Side-chain replacements in a minibinder against staphylobilin-producing heme oxygenase

Target sequence: MFAIMRSITVTEGNSHQVVERFNQADILEEQPGFVDLNIMVKQTRKGEEEVVLLFRWESEEAWKNWEKSDDHVQGHRQKAGQPKPEYVVDSTNAKYDIKAIKTGTSNITKS

Starting binder sequence: SEKDKAKLLEFIPQLIPIVNAVAKDKKDKDDLLNALNKAASDLRNGKITEQQAVQILTDVFLHLIKVIEKNKAPKKYEDQAIDIADGIYTLQF

Structure prediction before any mutation:
Amino acid sequence: MFAIMRSITVTEGNSHQVVERFNQADILEEQPGFVDLNIMVKQTRKGEEEVVLLFRWESEEAWKNWEKSDDHVQGHRQKAGQPKPEYVVDSTNAKYDIKAIKTGTSNITKS
Amino acid sequence: SEKDKAKLLEFIPQLIPIVNAVAKDKKDKDDLLNALNKAASDLRNGKITEQQAVQILTDVFLHLIKVIEKNKAPKKYEDQAIDIADGIYTLQF
């Protein structure tokens, strides 16, 4: 299993705008091998805010097939016609091989 | 921003050796290299914005993937192109 972790740093008060943007329905959710997206806001009291997007894929190959697809490339082409919001301070990503997943058992009940 | 411009000017030259390795048709090679060299020059000289450069590079990436598939180029070149495109896309929101 493969993961991409994207970190987006925004000016104070603006993490909700990142959450709302990525919490919309998207054709990404229909792609072969897409598992899920976790949208996480770092707990801070003041100052710059951070949103972490954790994308999980069944395999790196599934992600590469999406990355090179016409639908994905055309989506980025359309975004390129728009300026980056001024509240975005920085954006980085990292790729991970997921070596193990441990699942909680206390929430699995026999009906 | 100047940071995004600097990253783009770093990414564009990394596509050139991939184009040279995978393009067999002179037209494909010339079109891809001319687009890359012009985008770098225009971005450096302020003739295009970072957003316009990203738009050009998405078109180059799509064309390069089609050339790789048509010519059945080694997968390592596709993997390299995808990694560079991912870096470029991270500069968008």

The target was a staphylobilin-producing heme oxygenase from Bacillales, and the binder a 93-residue minibinder that met it mainly through helix 3, helix 4 and the C-terminal tail. The site included a helical stretch of the target bearing Trp63, Lys64, Glu67, Lys68, Val73, His76 and Arg77, along with strands bearing Arg6, Ile8 and Asp90 through Asn93. All structures and binding outcomes described here were predicted by computation, and none came from an experiment.

Each candidate was made from the running best, initially the starting binder, and compared with it. Replacements were carried forward only when a candidate ranked better.

1. Replacing lysine 66 with histidine in binder helix 3 left the ranking about the same. The lysine had only grazed target Asp70, and the histidine made no lasting contact. Despite the opposite charges, the original pairing probably contributed little.

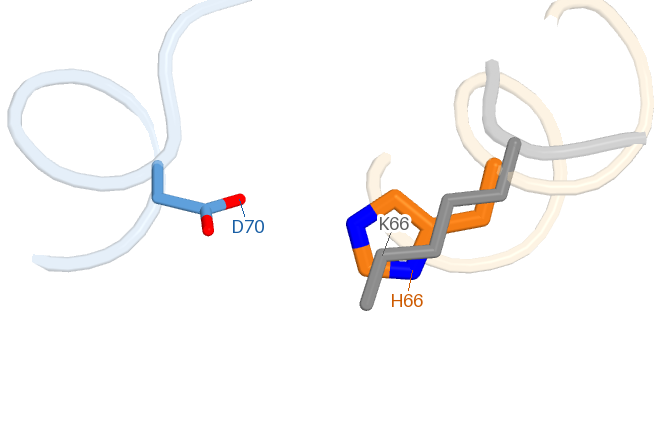
Lysine 66 to histidine beside target Asp70, with the old side chain in gray, the new one in orange and the target in blue. Only one of the repeated predictions is pictured each time, with dashes for its possible hydrogen bonds; the text follows the consensus of the predictions, so the two can differ.

2. Glutamine 51 to tyrosine, also in helix 3, scored level with the running best. The glutamine had rested against target Pro83, while the tyrosine lay along Gly81, Gln82 and Pro83 and formed a backbone hydrogen bond with Gly81. Elsewhere, binder Val54 lost target Ala80, and binder Thr90 lost its contact with target Thr92 and its hydrogen bond to Asn93. Gains and losses may have cancelled.

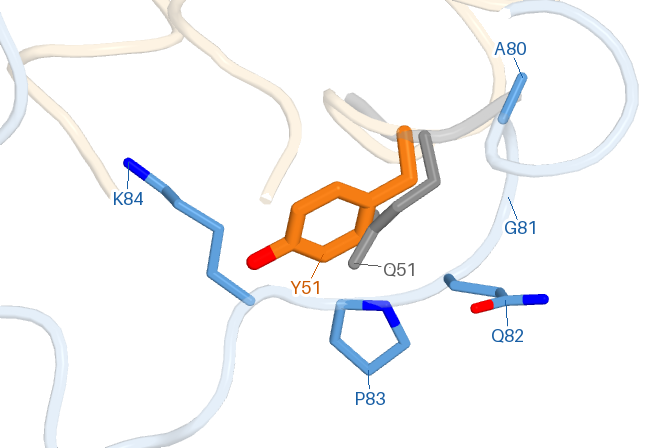
Glutamine 51 to tyrosine, with target Ala80 through Lys84.

3. Tyrosine 77 to aspartate, in helix 4, made no appreciable difference to the ranking. Neither residue kept in contact with the target, which likely explains why exchanging an aromatic ring for a small acid was tolerated.

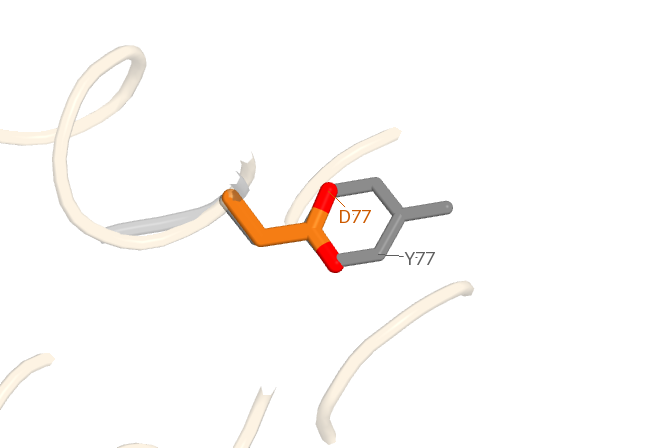
Tyrosine 77 to aspartate, with no target residue near enough to draw.

4. With glutamate 78 changed to lysine in helix 4, the candidate ranked worse. The glutamate had lain against target Lys68 and formed a salt bridge with it, whereas the lysine put positive charge beside positive charge. Binder Val54, Thr58 and Thr90 also lost contacts. Turning attraction into repulsion was the likeliest cause.

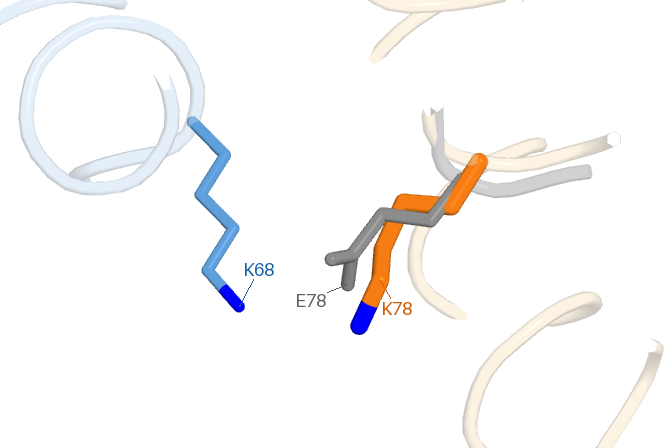
Glutamate 78 to lysine, with target Lys68.

5. Aspartate 79 to glutamate and tyrosine 89 to lysine, made together in helix 4, scored below the running best. The longer acid at 79 preserved the salt bridge to target Lys64. The tyrosine had nestled against target Glu67, His72 and His76; the lysine formed a salt bridge with Glu67 and still touched His76, but lost His72. Binder Lys7 gained polar contacts, while Asp86, Thr90 and Leu91 lost some. Removal of the ring was a plausible cause, although neither replacement was tested alone.

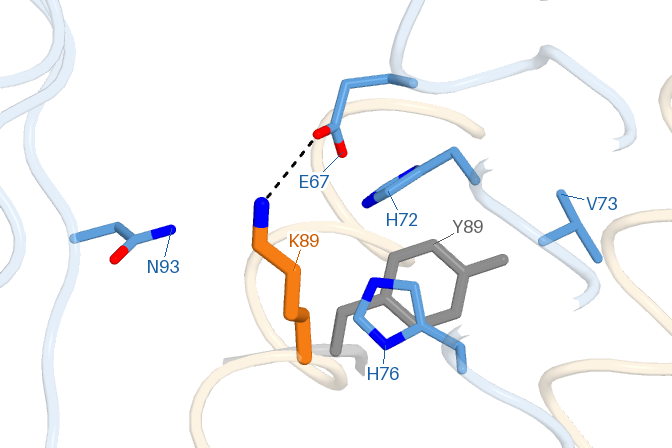
Tyrosine 89 to lysine, with target Glu67, His72 and His76.

6. Phenylalanine 93 to tyrosine, at the binder's C-terminus, ranked on a par with the running best. Both rings sat against target Ile8, Val18, Arg21, Pro85 and Val88, although the tyrosine lacked the backbone hydrogen bond to Arg21. This largely nonpolar patch seemed to accept a hydroxyl without rewarding it.

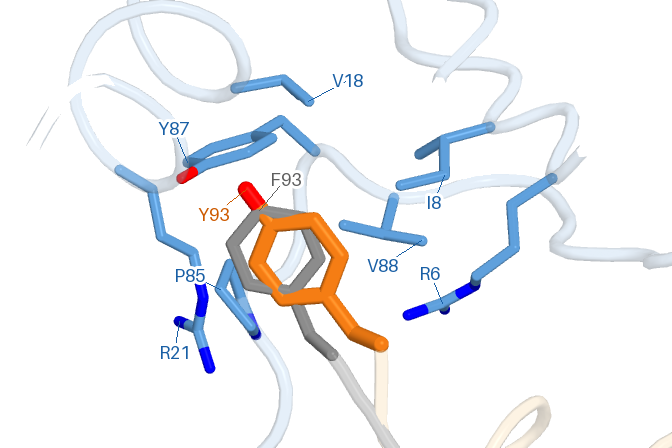
Phenylalanine 93 to tyrosine, with target Ile8, Val18, Arg21, Pro85 and Val88.

7. Changing aspartate 59 to tryptophan in helix 3 hardly moved the ranking. The aspartate's salt bridge to target Arg77 disappeared, and the indole found no stable partner. Elsewhere, binder Lys7 gained a salt bridge to target Asp90 and binder Thr90 a backbone hydrogen bond to target Arg6, while binder Asp79 came near the like-charged target Glu61. The lost bridge may have been minor, or offset by the gains.

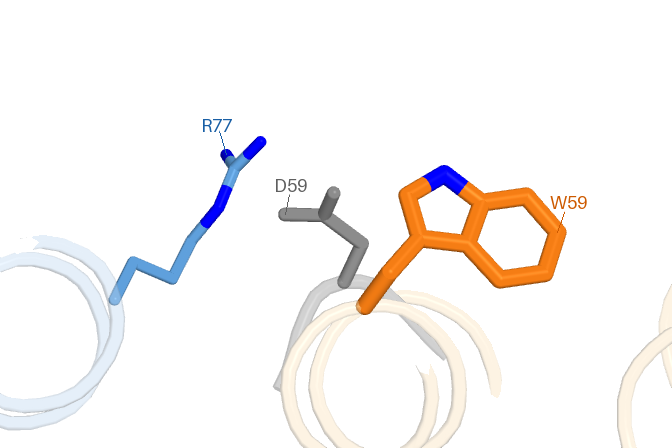
Aspartate 59 to tryptophan, with target Arg77.

8. Glutamine 52 to phenylalanine, in helix 3, scored about the same as the running best. Neither side chain engaged the target consistently, so the added hydrophobic surface apparently went unused. Neighbouring Gln51 gained a hydrogen bond to the backbone of target Gln82, while binder Thr90 lost its contact with target Thr92 and its hydrogen bond to Asn93.

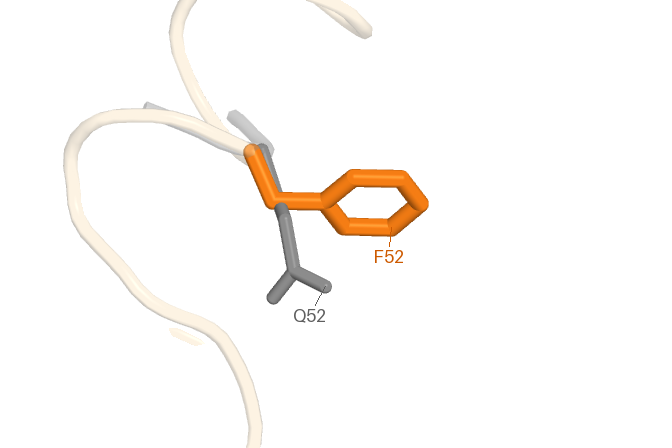
Glutamine 52 to phenylalanine, with no target residue within drawing range.

9. Aspartate 86 to threonine, in helix 4, ranked better, and this candidate became the running best. The aspartate had formed a salt bridge with target Lys95 and a hydrogen bond with Asn93, but it also sat near the negative charge of target Glu67. Threonine gave up those bonds, stayed against target Trp63 and hydrogen-bonded to Glu67. Binder Thr90 also gained a backbone hydrogen bond to target Arg6. Exchanging a repulsion for a hydrogen bond probably outweighed the losses, a reminder to judge a charge by all its neighbours.

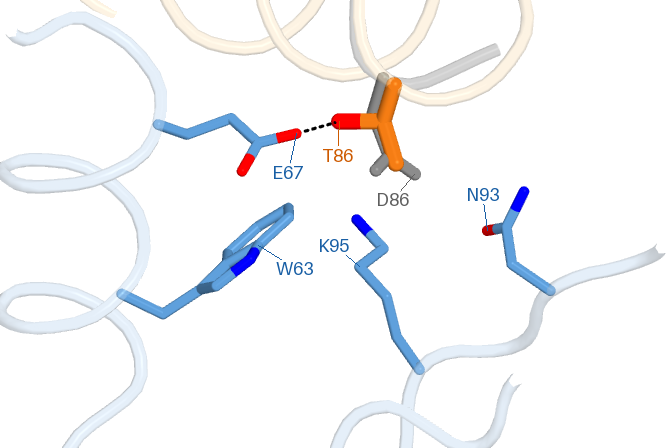
Aspartate 86 to threonine, with target Trp63, Glu67, Asn93 and Lys95.

10. Aspartate 59 to threonine, in helix 3, left the ranking essentially unchanged. The salt bridge to target Arg77 gave way to a glancing contact. Together with the tryptophan result at this position, this suggested that the bridge was dispensable.

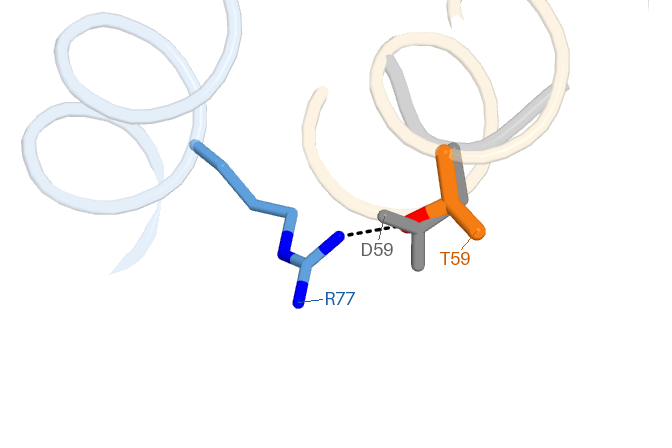
Aspartate 59 to threonine, with target Arg77.

11. A candidate combining glutamine 55 to methionine in helix 3 with glutamate 78 to tryptophan in helix 4 ranked worse. The methionine touched target Ala80, as the glutamine had. The tryptophan lay against target Lys68 but could not keep the salt bridge, and binder Phe61 lost its own contact with that lysine. The effects could not be separated, but the earlier result with lysine at 78 pointed to the missing acid.

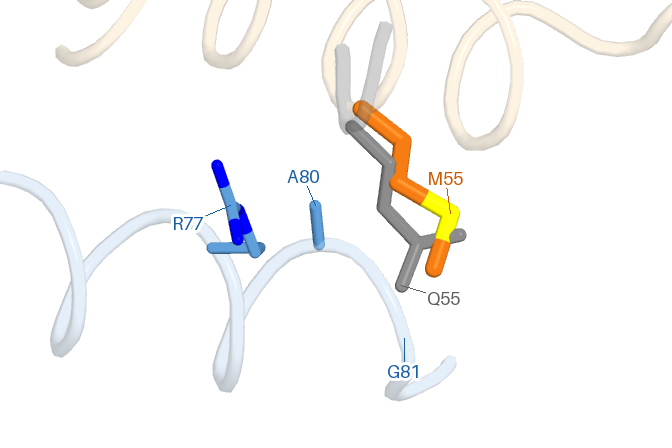
Glutamine 55 to methionine, with target Arg77, Ala80 and Gly81.

12. Glutamine 51 to glycine, in helix 3, scored far above the running best and was carried forward alongside Thr86. In the preceding running best, the glutamine had hydrogen-bonded to the backbone of target Gln82; the glycine merely brushed Ala80. Binder Gln92 gained contact with target Ala80 and lost its backbone hydrogen bond to Arg6. These contacts did not explain so large a gain. Removing the side chain may have let the helix settle more comfortably against the target, an option neither glutamine nor tyrosine offered.

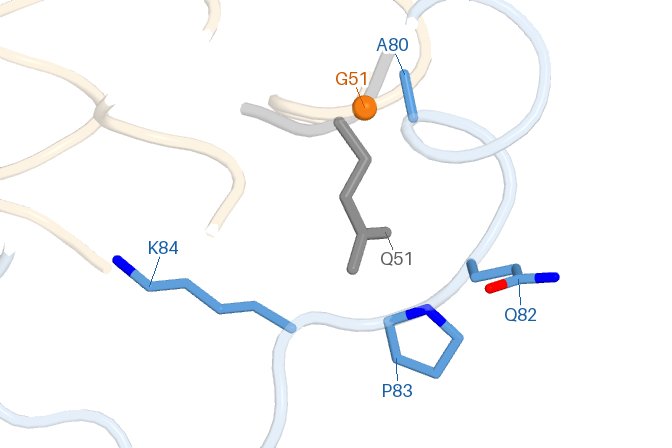
Glutamine 51 to glycine, with target Ala80, Gln82, Pro83 and Lys84.

13. Leucine 62 to tryptophan in helix 3, paired with leucine 91 to tryptophan in helix 4, scored below the running best. Trp62 kept the contact with target Val73 and added a hydrogen bond to Asp70, while Trp91 simply retained the backbone hydrogen bond to target Lys84. The contacts gave no clear reason for the decline, though either bulky ring may have been hard to accommodate.

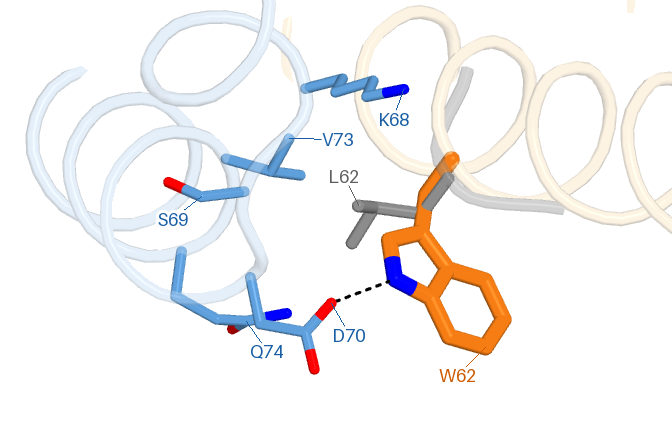
Leucine 62 to tryptophan, with target Lys68, Asp70 and Val73.

14. With threonine 58 changed to leucine in helix 3 and phenylalanine 93 to valine in the tail, the candidate ranked better, and both replacements joined the running best. The threonine had touched target Val73 and Arg77, whereas the leucine lay against His76 and Arg77. The valine kept target Ile8 and Val88, gave up the ring's contacts with Val18, Phe22 and Pro85, and met Arg21 through a backbone hydrogen bond instead of packing. Binder Tyr89 gained contact with target Glu67, including a hydrogen bond to its backbone, and binder Gln92 recovered its bond to target Arg6. A better fit at 58, a less crowded tail or both may have been responsible.

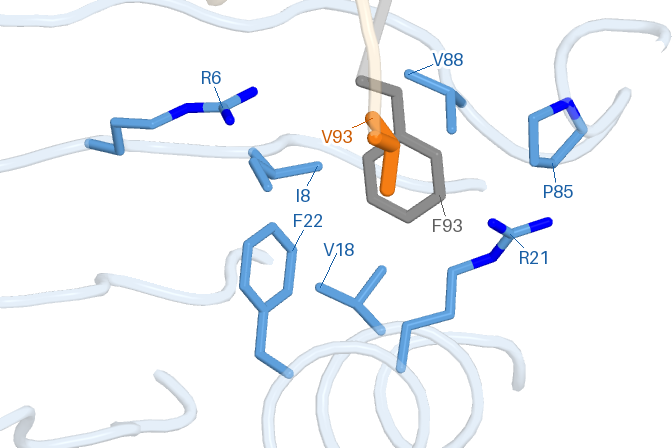
Phenylalanine 93 to valine, with target Ile8, Val18, Arg21, Phe22, Pro85 and Val88.

15. Lysine 3 to tyrosine, in helix 1, ranked about even with the running best. A salt bridge to target Asp90 dwindled to a slight touch, while binder Val93 gained a backbone hydrogen bond to target Lys79. This charge pair appeared not to be essential.

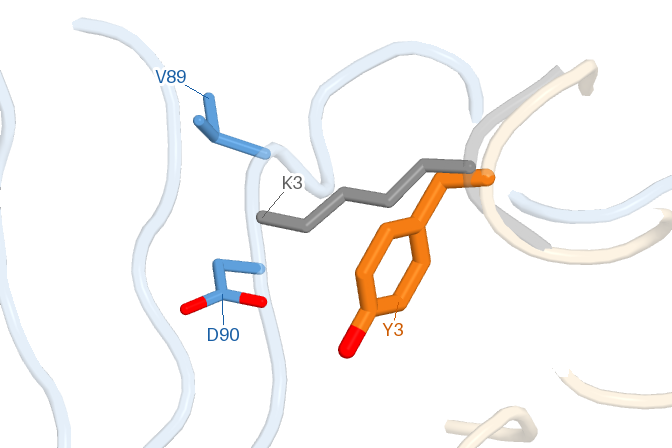
Lysine 3 to tyrosine, with target Val89 and Asp90.

16. Changing lysine 75 to arginine in helix 4 brought no real change in rank. Both residues formed a salt bridge with target Glu61. The arginine avoided the lysine's close approach to the positive charge of target Lys64, but that relief seemed to matter little.

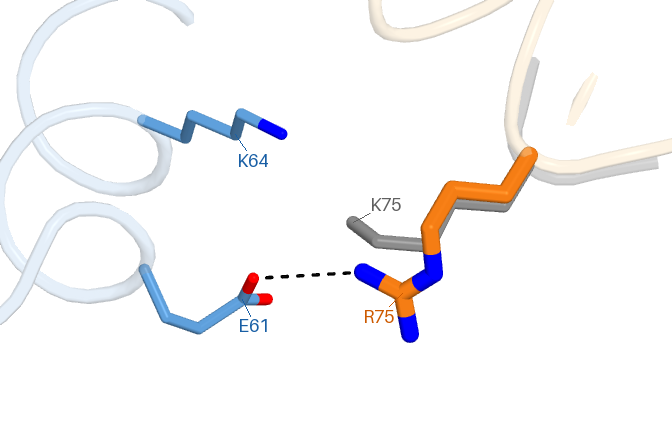
Lysine 75 to arginine, with target Glu61 and Lys64.

17. Isoleucine 82 to lysine, in helix 4, ranked far worse. The isoleucine had fitted among target Lys64, Glu67 and Lys68, whose side chains offer nonpolar stems beneath their charged tips. The new lysine touched both target lysines and hydrogen-bonded to the backbone of Lys64, but it lost Glu67, and binder Ile65 lost contact with target Lys68. Placing a positive charge between two others, while disturbing hydrophobic packing, probably caused the large drop.

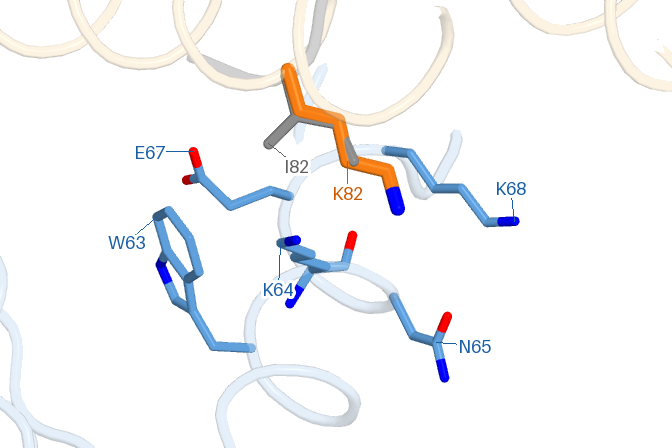
Isoleucine 82 to lysine, with target Lys64, Glu67 and Lys68.

The best design overall was candidate 14, which carried glutamine 51 to glycine, threonine 58 to leucine, aspartate 86 to threonine and phenylalanine 93 to valine. It ranked far better than the starting binder, and its interface was predicted with confidence.

Final binder sequence: SEKDKAKLLEFIPQLIPIVNAVAKDKKDKDDLLNALNKAASDLRNGKITEGQAVQILLDVFLHLIKVIEKNKAPKKYEDQAIDIATGIYTLQV

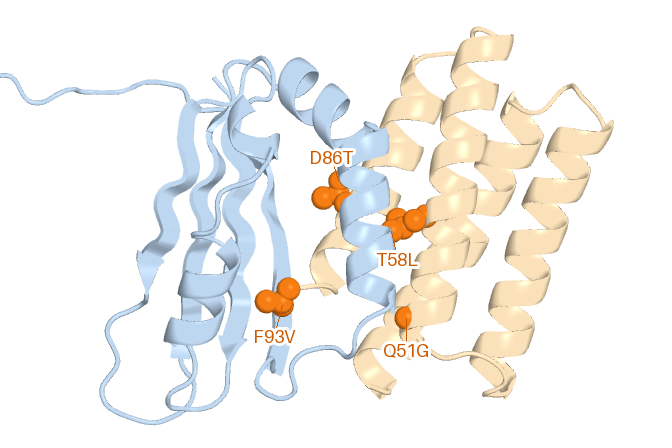
The whole final complex, with the target in pale blue, the binder in pale orange and the side chains that differ from the start as orange spheres.

Against this target, the predictions favored a binder anchored by helix 4: an acid at 78 for target Lys68, a branched hydrophobic residue at 82 between target Lys64 and Lys68, and a small, neutral hydrogen-bond donor at 86 beside target Glu67. Tyrosine at 89, against target His72 and His76, also appeared worth keeping, though it was changed only in a pair. In helix 3, glycine was strongly preferred to glutamine at 51. Leucine at 58 and valine at 93 were favored together, with the binder's last residues held to the target largely by hydrogen bonds involving the backbone.

The predictions disfavored positive charge at binder positions 78 and 82, and tryptophans at 62 and 91 together. They were indifferent to the replacements tried at 3, 52, 59, 66, 75 and 77. Overall, they favored side chains suited to the surrounding charge and space over those that simply added bulk or contacts.